# Shaping an antibody against a DUF2190 family protein

The target is a DUF2190 family protein, or possibly one domain of it. Its binding site spans strands rich in nonpolar side chains and loops bearing both positive and negative charges.

Target sequence: MPERRITVAKNYVEDGKTIEIVATTSLKSGDLVQVGDMFAVAVTDIAAGSAGTGIAEGVFSIPKLTTEDIAVGKKVYLKDNVVQTDATGSLPYVGVVWAPAANGDETVPVKING

Starting antibody Fv: VH: QVQLVQSGAEVKKPGSSVKVSCKASGGTISNSFVSWVRQAPGQGLEWMGWILSIIDMTNYAQKFQGRVIITADESSNTAYMELNSLKSEDTAVYYCAKDPGLRARLRDDDDNDALDIWGQGTMVTVSS VL: DIVLTQTPLSLPVSLGDQASISCRSSQSDPLDDSGDDFHWYLQKPGQSPKLLIYKASNRFSGVPDRFSGSGSGTDFTLKISRVEAEDLGVYFCSQLDLGKPWTFGAGTKLELK

Folding the sequences together gives this model.
């Protein structure tokens, strides 16, 4: 590789829309997977021990704690396979709510990693 | 409610290329896996590849790798399949088809993920 | 690669008959032990394929309840309890795994005796 990549090209690497994920257990397309301090949506099925593509941005309808009213712009955190606004217990941050969801709604639009 | 409408029939010479369009109405295709499937006269269905245009990701069947190019134009809500170096055995009806779309999941579900919407098909005839 | 073997390839029937179509996969998908990638399509003469059964046993919207699907692992079956004229055509099984090449069976032609 030319020296230019070390000295000149370091400001930009890629768009950051996707990330490689390595499946520790098998994953199905659409699985929301934690990658360190962020989340990604598996694009395809990925066998355990294999790598695949995850989407690291965008707004997705994600299961929510059904008893919450959640306003636009609220942060949400993962607990018990749903998202909620209460972060108590150092819960993983999933993203920011993109449209409101009412008590009784099963899902909420979330901008992941927002 | 979503419909896929394909471009009209084409007659091609061997060695040429064809590009078939697949325009969606009643919903966007950018978050869906749009597949191309062909059917030679009197034969079964043969998958050629898919595109997920929101991330510009394609997957091609090995038989067509190097000859097929699947693209999409999000602004016109249209997918395209180009098949190069045409041979007589490429004579077939070419279908586009889509699934309901990629969804983020935290748990397993019974939601449909099959190819549930199909275009009307485009006959491509390759003859000298 | 996965091969789907459909039997029979031709199934002559009288209206009102029961019909049964089998599809065997050359191997189980290790990610799909319940048939989640396994779907059935009907192609009527002059038409595009239409989804009938998804994930082995779920009827697609608008599909009459005389159609039923079953199976798991490598063996899957489509049954029609009382064949009607609108059921005639070619039935295809499929295994549509996004992590692998997608495969269709060769088809079973359901036709009048």
């Amino acid at each position: 590789m030319p020296e230019r990549r070390i000295t000149v090209a370091k400001n930009y690497v890629e768009d950051g829309k996707t990330i490689e994920i390595v499946a520790t257990t098998s994953l199905k397309s659409g699985d929301l997977v934690q990658v360190g301090d962020m989340f990604a949506v598996a694009v395809t099925d990925i066998a355990a021990g294999s790598a695949g593509t995850g989407i690291a941005e965008g707004v997705f309808s994600i299961p929510k704690l059904t008893t919450e009213d959640i306003a636009v712009g609220k942060k949400v955190y993962l607990k018990d396979n749903v998202v909620q606004t209460d972060a108590t217990g150092s819960l993983p941050y999933v993203g920011v709510v993109w449209a409101p969801a009412a008590n009784g709604d099963e899902t909420v639009p979330v901008k992941i990693n927002g | 409610q979503v419909q896929l409408v394909q471009s009209g029939a084409e007659v091609k010479k061997p060695g040429s290329s064809v590009k078939v369009s697949c325009k969606a109405s009643g919903g966007t295709i950018s978050n869906s896996f749009v597949s191309w499937v062909r059917q030679a006269p009197g034969q079964g269905l043969e998958w050629m590849g898919w595109i997920l245009s929101i991330i510009d990701m394609t997957n091609y069947a090995q038989k067509f790798q190097g000859r097929v190019i699947i693209t999409a134009d999000e602004s016109s809500n249209t997918a395209y399949m180009e098949l190069n170096s045409l041979k007589s055995e490429d004579t077939a009806v070419y279908y586009c088809a889509k699934d309901p779309g990629l969804r983020a999941r935290l748990r397993d579900d019974d939601d449909n993920d099959a190819l549930d919407i199909w275009g009307q098909g485009t006959m491509v005839t390759v003859s000298s | 690669d996965i091969v789907l073997t459909q039997t029979p390839l031709s199934l002559p029937v009288s209206l009102g008959d029961q019909a049964s179509i089998s599809c065997r996969s050359s191997q189980s998908d290790p990610l799909d032990d319940s048939g989640d990638d396994f779907h059935w399509y009907l192609q009527k003469p002059g038409q595009s394929p239409k989804l009938l059964i998804y994930k082995a046993s779920n009827r697609f919207s608008g599909v009459p309840d005389r159609f039923s699907g079953s199976g798991s692992g490598t063996d899957f079956t489509l049954k029609i309890s009382r064949v009607e004229a609108e059921d005639l055509g070619v039935y295809f099984c499929s295994q549509l795994d996004l992590g692998k090449p997608w495969t269709f069976g060769a088809g079973t032609k359901l036709e009048l005796k």

Binder residues carry the prefix H: or L: for the heavy or light chain, target residues have no prefix, and numbering is sequential along each chain. All structures and binding changes here are computed, with no measurement to confirm them. Each candidate is built from and compared with the best design so far, and only improvements carry forward.

## Serine in place of H:Leu52, proline in place of L:Leu98

Is this candidate worse at binding than the starting design?

Prediction: Yes, far worse.

Originally, H:Leu52 grazes Val43 and L:Leu98 rests against Thr44. Serine offers less nonpolar surface and proline constrains the backbone, but the candidate cannot be placed reliably on the target, and neither substitution can be singled out.

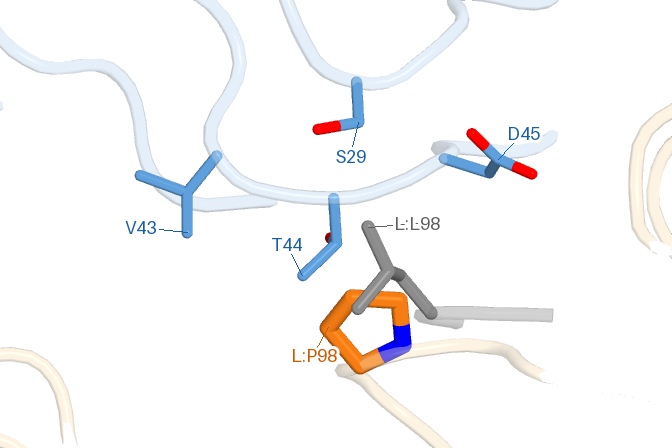
Proline in place of L:Leu98 near Val43, Thr44 and Asp45, with the old side chain gray, the new one orange and target residues blue. Dashes in these pictures mark polar contacts in a single prediction; the description keeps to bonds found in a majority of the models.

## Arginine in place of H:Ala104

Does arginine here make a stronger binder?

Prediction: No, a much weaker one.

The small alanine sits against Phe60. A long, charged side chain may not fit there, though no dependable bound structure emerges to show this.

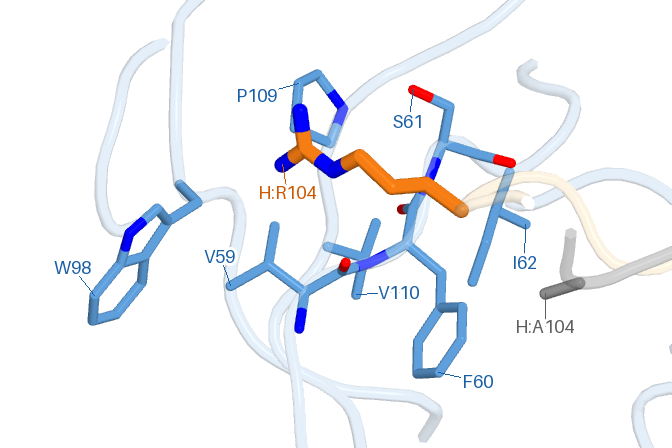
Arginine in place of H:Ala104, overlaid on the earlier design's pose near Phe60, Ser61 and Ile62.

## Glutamine in place of H:Arg105

What would you expect from glutamine here?

Prediction: Weaker binding, likely.

Arginine forms a salt bridge with Asp31 and a hydrogen bond to the Ser29 backbone, while its own backbone bonds to those of Gly30 and Leu32. Glutamine keeps these hydrogen bonds but trades the salt bridge for another hydrogen bond, suggesting that charge matters. H:Arg107 also loses its bond to the Asn81 backbone.

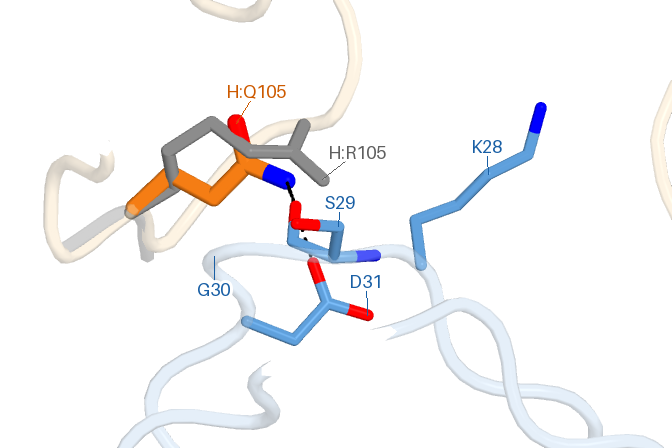
Glutamine in place of H:Arg105, beside Ser29, Gly30 and Asp31.

## Asparagine in place of H:Arg105

Does the asparagine candidate bind more tightly than the best design so far?

Prediction: No, binding is weaker.

This shorter amide keeps the backbone pairing but loses both Asp31 and Ser29, and the H:Arg107 bond disappears again. A new backbone hydrogen bond from L:Leu31 to Lys28 apparently cannot compensate.

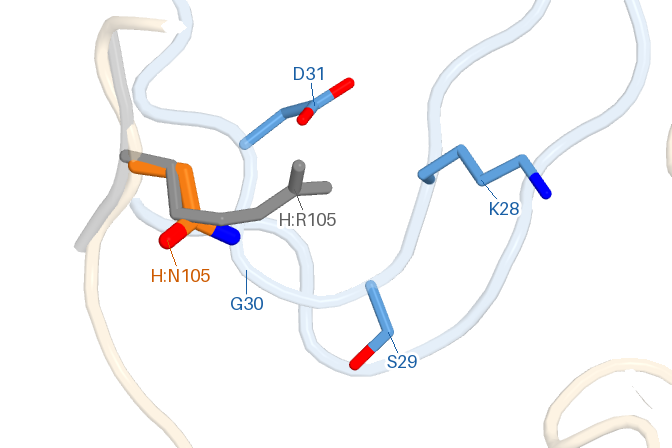
Asparagine in place of H:Arg105, beside Ser29, Gly30 and Asp31.

## Threonine in place of H:Arg105

Which way does affinity move with threonine?

Prediction: Downward.

Of arginine's contacts, only the backbone pairing survives, although H:Ala104 gains contact with Val41. All three neutral replacements sacrifice the salt bridge, a plausible common cause, but all three also lose the H:Arg107 bond.

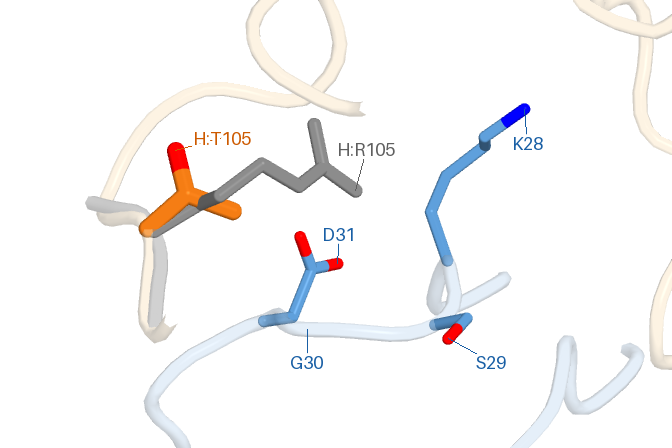
Threonine in place of H:Arg105, beside Ser29, Gly30 and Asp31.

## Isoleucine in place of H:Phe33, asparagine in place of H:Leu52

Does this pair bind worse than the best design so far?

Prediction: Yes, by a wide margin.

H:Phe33 lies against Val43, which H:Leu52 brushes. Shrinking one and making the other polar may uncover that valine, but the candidate's position is too uncertain to tell.

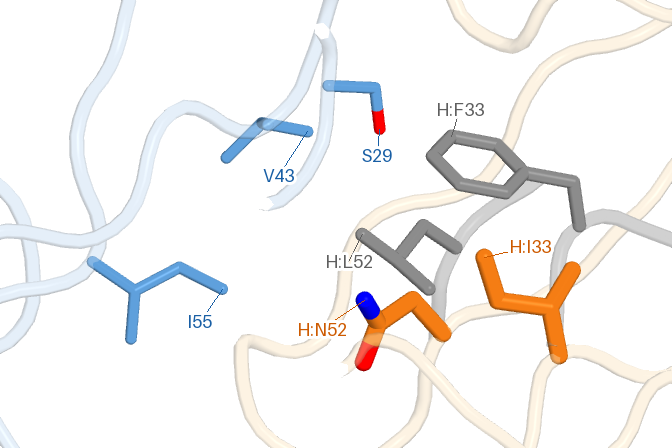
Isoleucine in place of H:Phe33 and asparagine in place of H:Leu52, with Val43 and Ile55.

## Arginine in place of L:Asp32

Does reversing this charge give a stronger binder?

Prediction: Yes, stronger.

Aspartate has no lasting target contact, whereas arginine lies along Lys28 and forms a salt bridge with Asp45. L:Asp37 no longer crowds Asp45 with a like charge, and Lys28 switches partners from L:Asp36 to H:Asp108. Better charge matching seems to outweigh two costs: H:Arg105 sits near the positive Lys28, and the H:Arg107 bond is lost. The substitution carries forward.

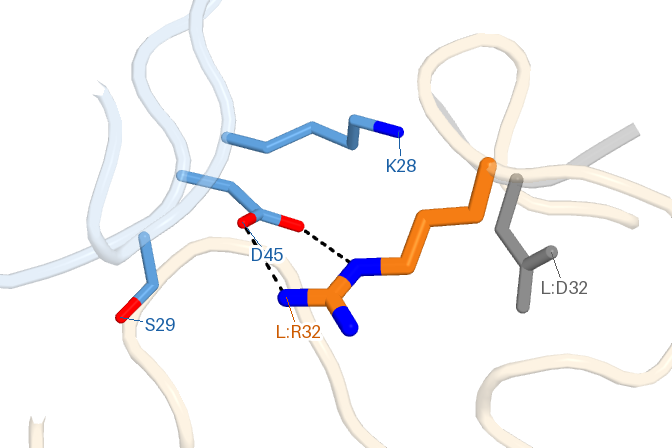
Arginine in place of L:Asp32, with Lys28, Ser29 and Asp45.

## Methionine in place of H:Ile54, asparagine in place of L:Asp29

What would you expect from these two together?

Prediction: Stronger binding, probably.

Flexible methionine settles against the target's Ile55, which isoleucine hardly reaches. Asparagine removes a negative charge near Asp45 and only skims that residue. Closer packing, reduced repulsion or both could explain the gain. Both substitutions are kept.

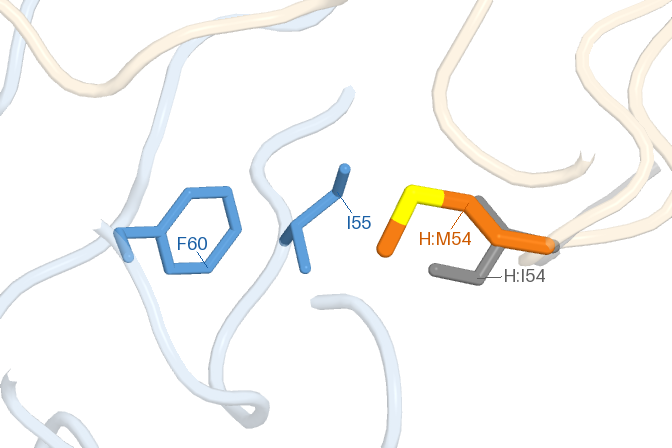
Methionine in place of H:Ile54, with the target's Ile55 and Phe60.

## Lysine in place of H:Arg105

Does the lysine candidate bind more tightly than the best design so far?

Prediction: No, binding is essentially unchanged.

Lysine preserves the Asp31 salt bridge, the Ser29 bond and the backbone pairing. Elsewhere, L:Asp33 gains a salt bridge with Lys28. Set beside the neutral replacements, this suggests that positive charge matters more than arginine's particular shape. Arginine stays.

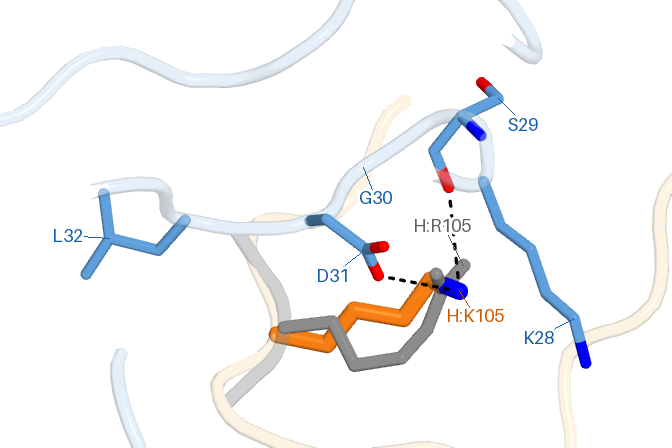
Lysine in place of H:Arg105, beside Ser29, Gly30, Asp31 and Leu32.

## Tryptophan in place of H:Phe33, asparagine in place of L:Arg32

Which way does affinity move with this pair?

Prediction: Sharply downward.

Tryptophan meets Val43 as phenylalanine does, but asparagine gives up arginine's contacts with Lys28 and Asp45. H:Arg105 also loses its Ser29 bond. The missing Asp45 salt bridge is a likely contributor, though the larger ring may share responsibility.

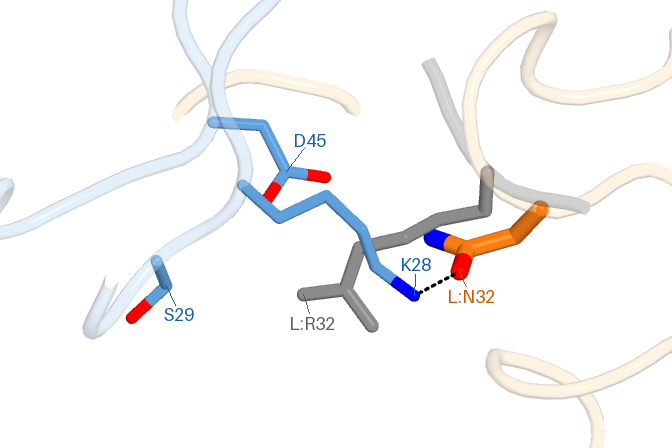
Asparagine in place of L:Arg32, with Lys28, Ser29 and Asp45.

## Arginine in place of L:Pro101

Is this candidate worse at binding than the best design so far?

Prediction: No, it is better.

Neither residue touches the target consistently, so the effect appears indirect. L:Asn29 and the L:Leu98 backbone gain hydrogen bonds to Asp45, and H:Met54 reaches Phe60. Meanwhile, H:Ile55 leaves Val43 and L:Arg32 loses its packing against Asp45, keeping the salt bridge. Removing proline may let the loop settle differently. This substitution is kept.

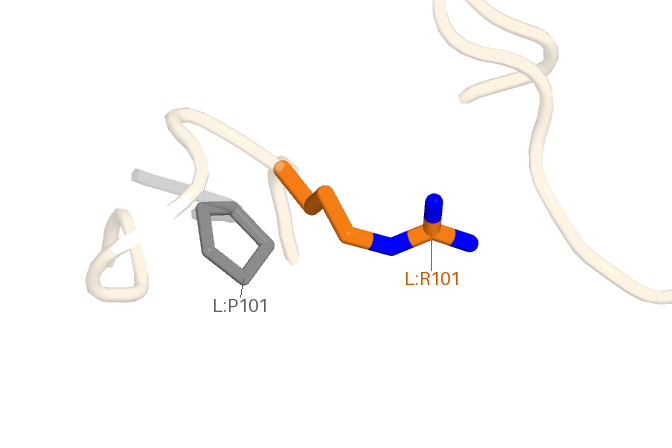
Arginine in place of L:Pro101, with no target residue near enough to draw.

## Lysine in place of H:Leu102, glycine in place of H:Leu106

Is this candidate a stronger binder?

Prediction: No, it is far weaker.

H:Leu102 covers Val41, while H:Leu106 nestles among Leu32, Ile62, Pro63, Leu78, Asn81 and Val82. Their replacements make only glancing contacts, and H:Arg105 loses its bonds to Ser29 and Leu32. Lost nonpolar burial probably matters, but each substitution's share is unknown.

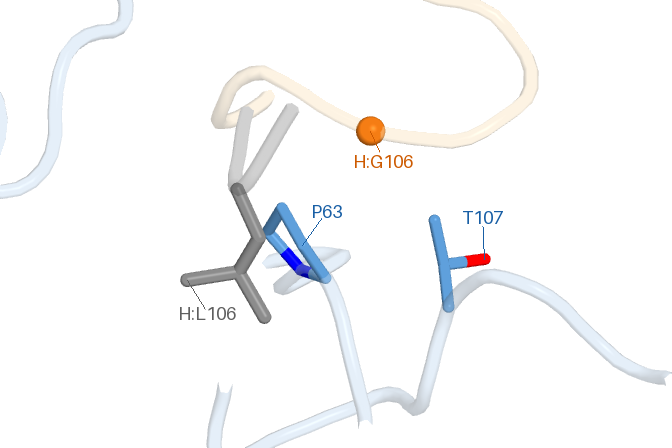
Glycine in place of H:Leu106 near Pro63 and Thr107, with the old binder overlaid on the new pose.

## Arginine in place of H:Leu106

What would you expect from arginine at this position?

Prediction: Weaker binding, likely.

Arginine holds none of leucine's contacts, presumably because this largely nonpolar pocket accommodates charge poorly. The H:Arg105 bond to Ser29 and the H:Asp108 salt bridge to Lys28 go too.

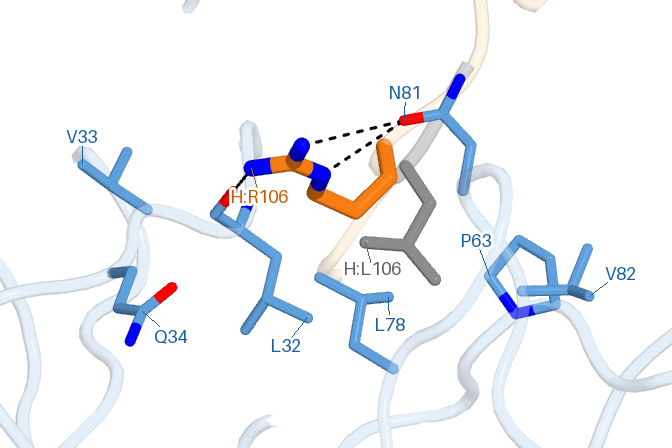
Arginine in place of H:Leu106, with Leu32, Pro63, Leu78 and Val82.

## Aspartate in place of H:Leu106

Does the opposite charge give tighter binding than the best design so far?

Prediction: No, binding is weaker.

Aspartate retains only the Pro63 contact, while H:Arg105 loses its backbone bond to Leu32 and H:Asp108 its salt bridge. With both charges disfavored, the pocket appears to prefer a hydrocarbon side chain.

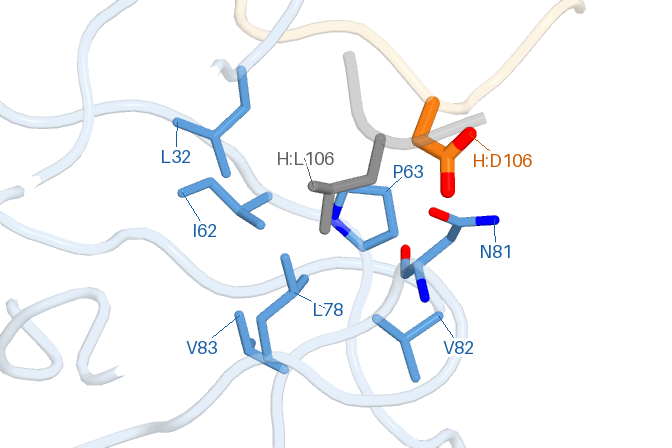
Aspartate in place of H:Leu106, with Leu32, Ile62, Pro63 and Leu78.

## Tyrosine in place of H:Ile55

Which way does affinity move with tyrosine?

Prediction: Downward.

Isoleucine touches the target's Thr18 and Ile55. Tyrosine exchanges Thr18 for Glu57, and neighboring H:Met54 loses both Ile55 and Phe60. H:Asp56 also approaches the like-charged Asp15. The bulky ring may displace the loop, costing more than new contacts elsewhere return.

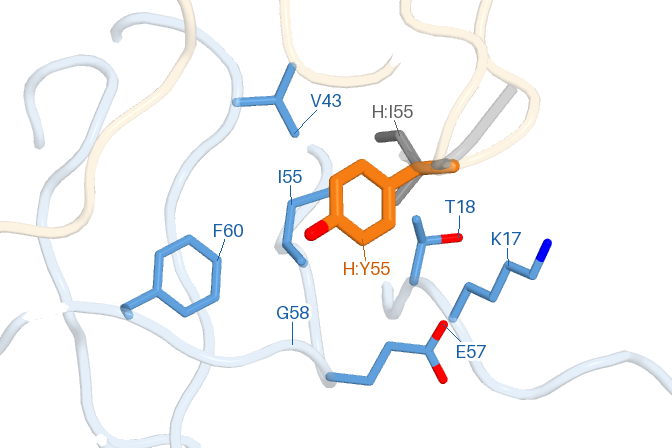
Tyrosine in place of H:Ile55, with the target's Thr18, Ile55, Glu57 and Phe60.

## The resulting design

The best design overall has arginine in place of both L:Asp32 and L:Pro101, asparagine in place of L:Asp29, and methionine in place of H:Ile54. It is predicted to bind far better than the start, with a confidently modelled interface.

Final sequence: VH: QVQLVQSGAEVKKPGSSVKVSCKASGGTISNSFVSWVRQAPGQGLEWMGWILSMIDMTNYAQKFQGRVIITADESSNTAYMELNSLKSEDTAVYYCAKDPGLRARLRDDDDNDALDIWGQGTMVTVSS VL: DIVLTQTPLSLPVSLGDQASISCRSSQSNPLRDSGDDFHWYLQKPGQSPKLLIYKASNRFSGVPDRFSGSGSGTDFTLKISRVEAEDLGVYFCSQLDLGKRWTFGAGTKLELK

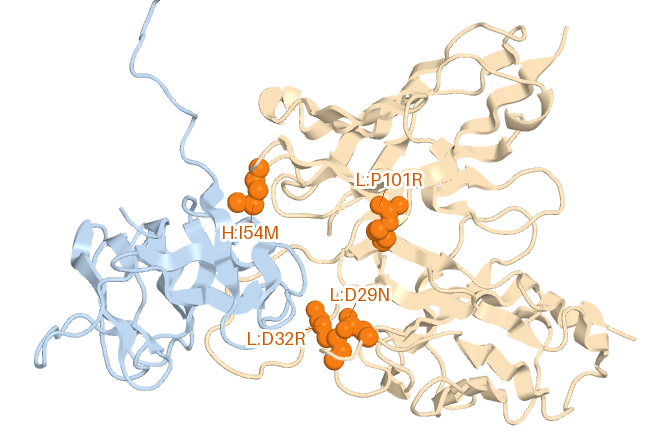
The final complex, with the target pale blue, the binder pale orange and the substituted side chains as orange spheres.

## What does this target want from a binder?

In the third heavy-chain binding loop, the predictions favor leucine at H:106 to fill the nonpolar pocket, arginine or lysine at H:105 to meet Asp31, and small alanine at H:104 against Phe60. Nonpolar side chains at H:33, H:54, H:55 and H:102 cover the target's Val41, Val43, Ile55 and Phe60.

Around Asp45, they favor a less acidic light chain, with arginine at L:32 and perhaps a neutral hydrogen-bonding residue at L:29. Arginine at L:101 appears to help indirectly.

They argue against neutralizing H:105, putting either charge at H:106, or introducing bulk such as arginine at H:104 or tyrosine at H:55.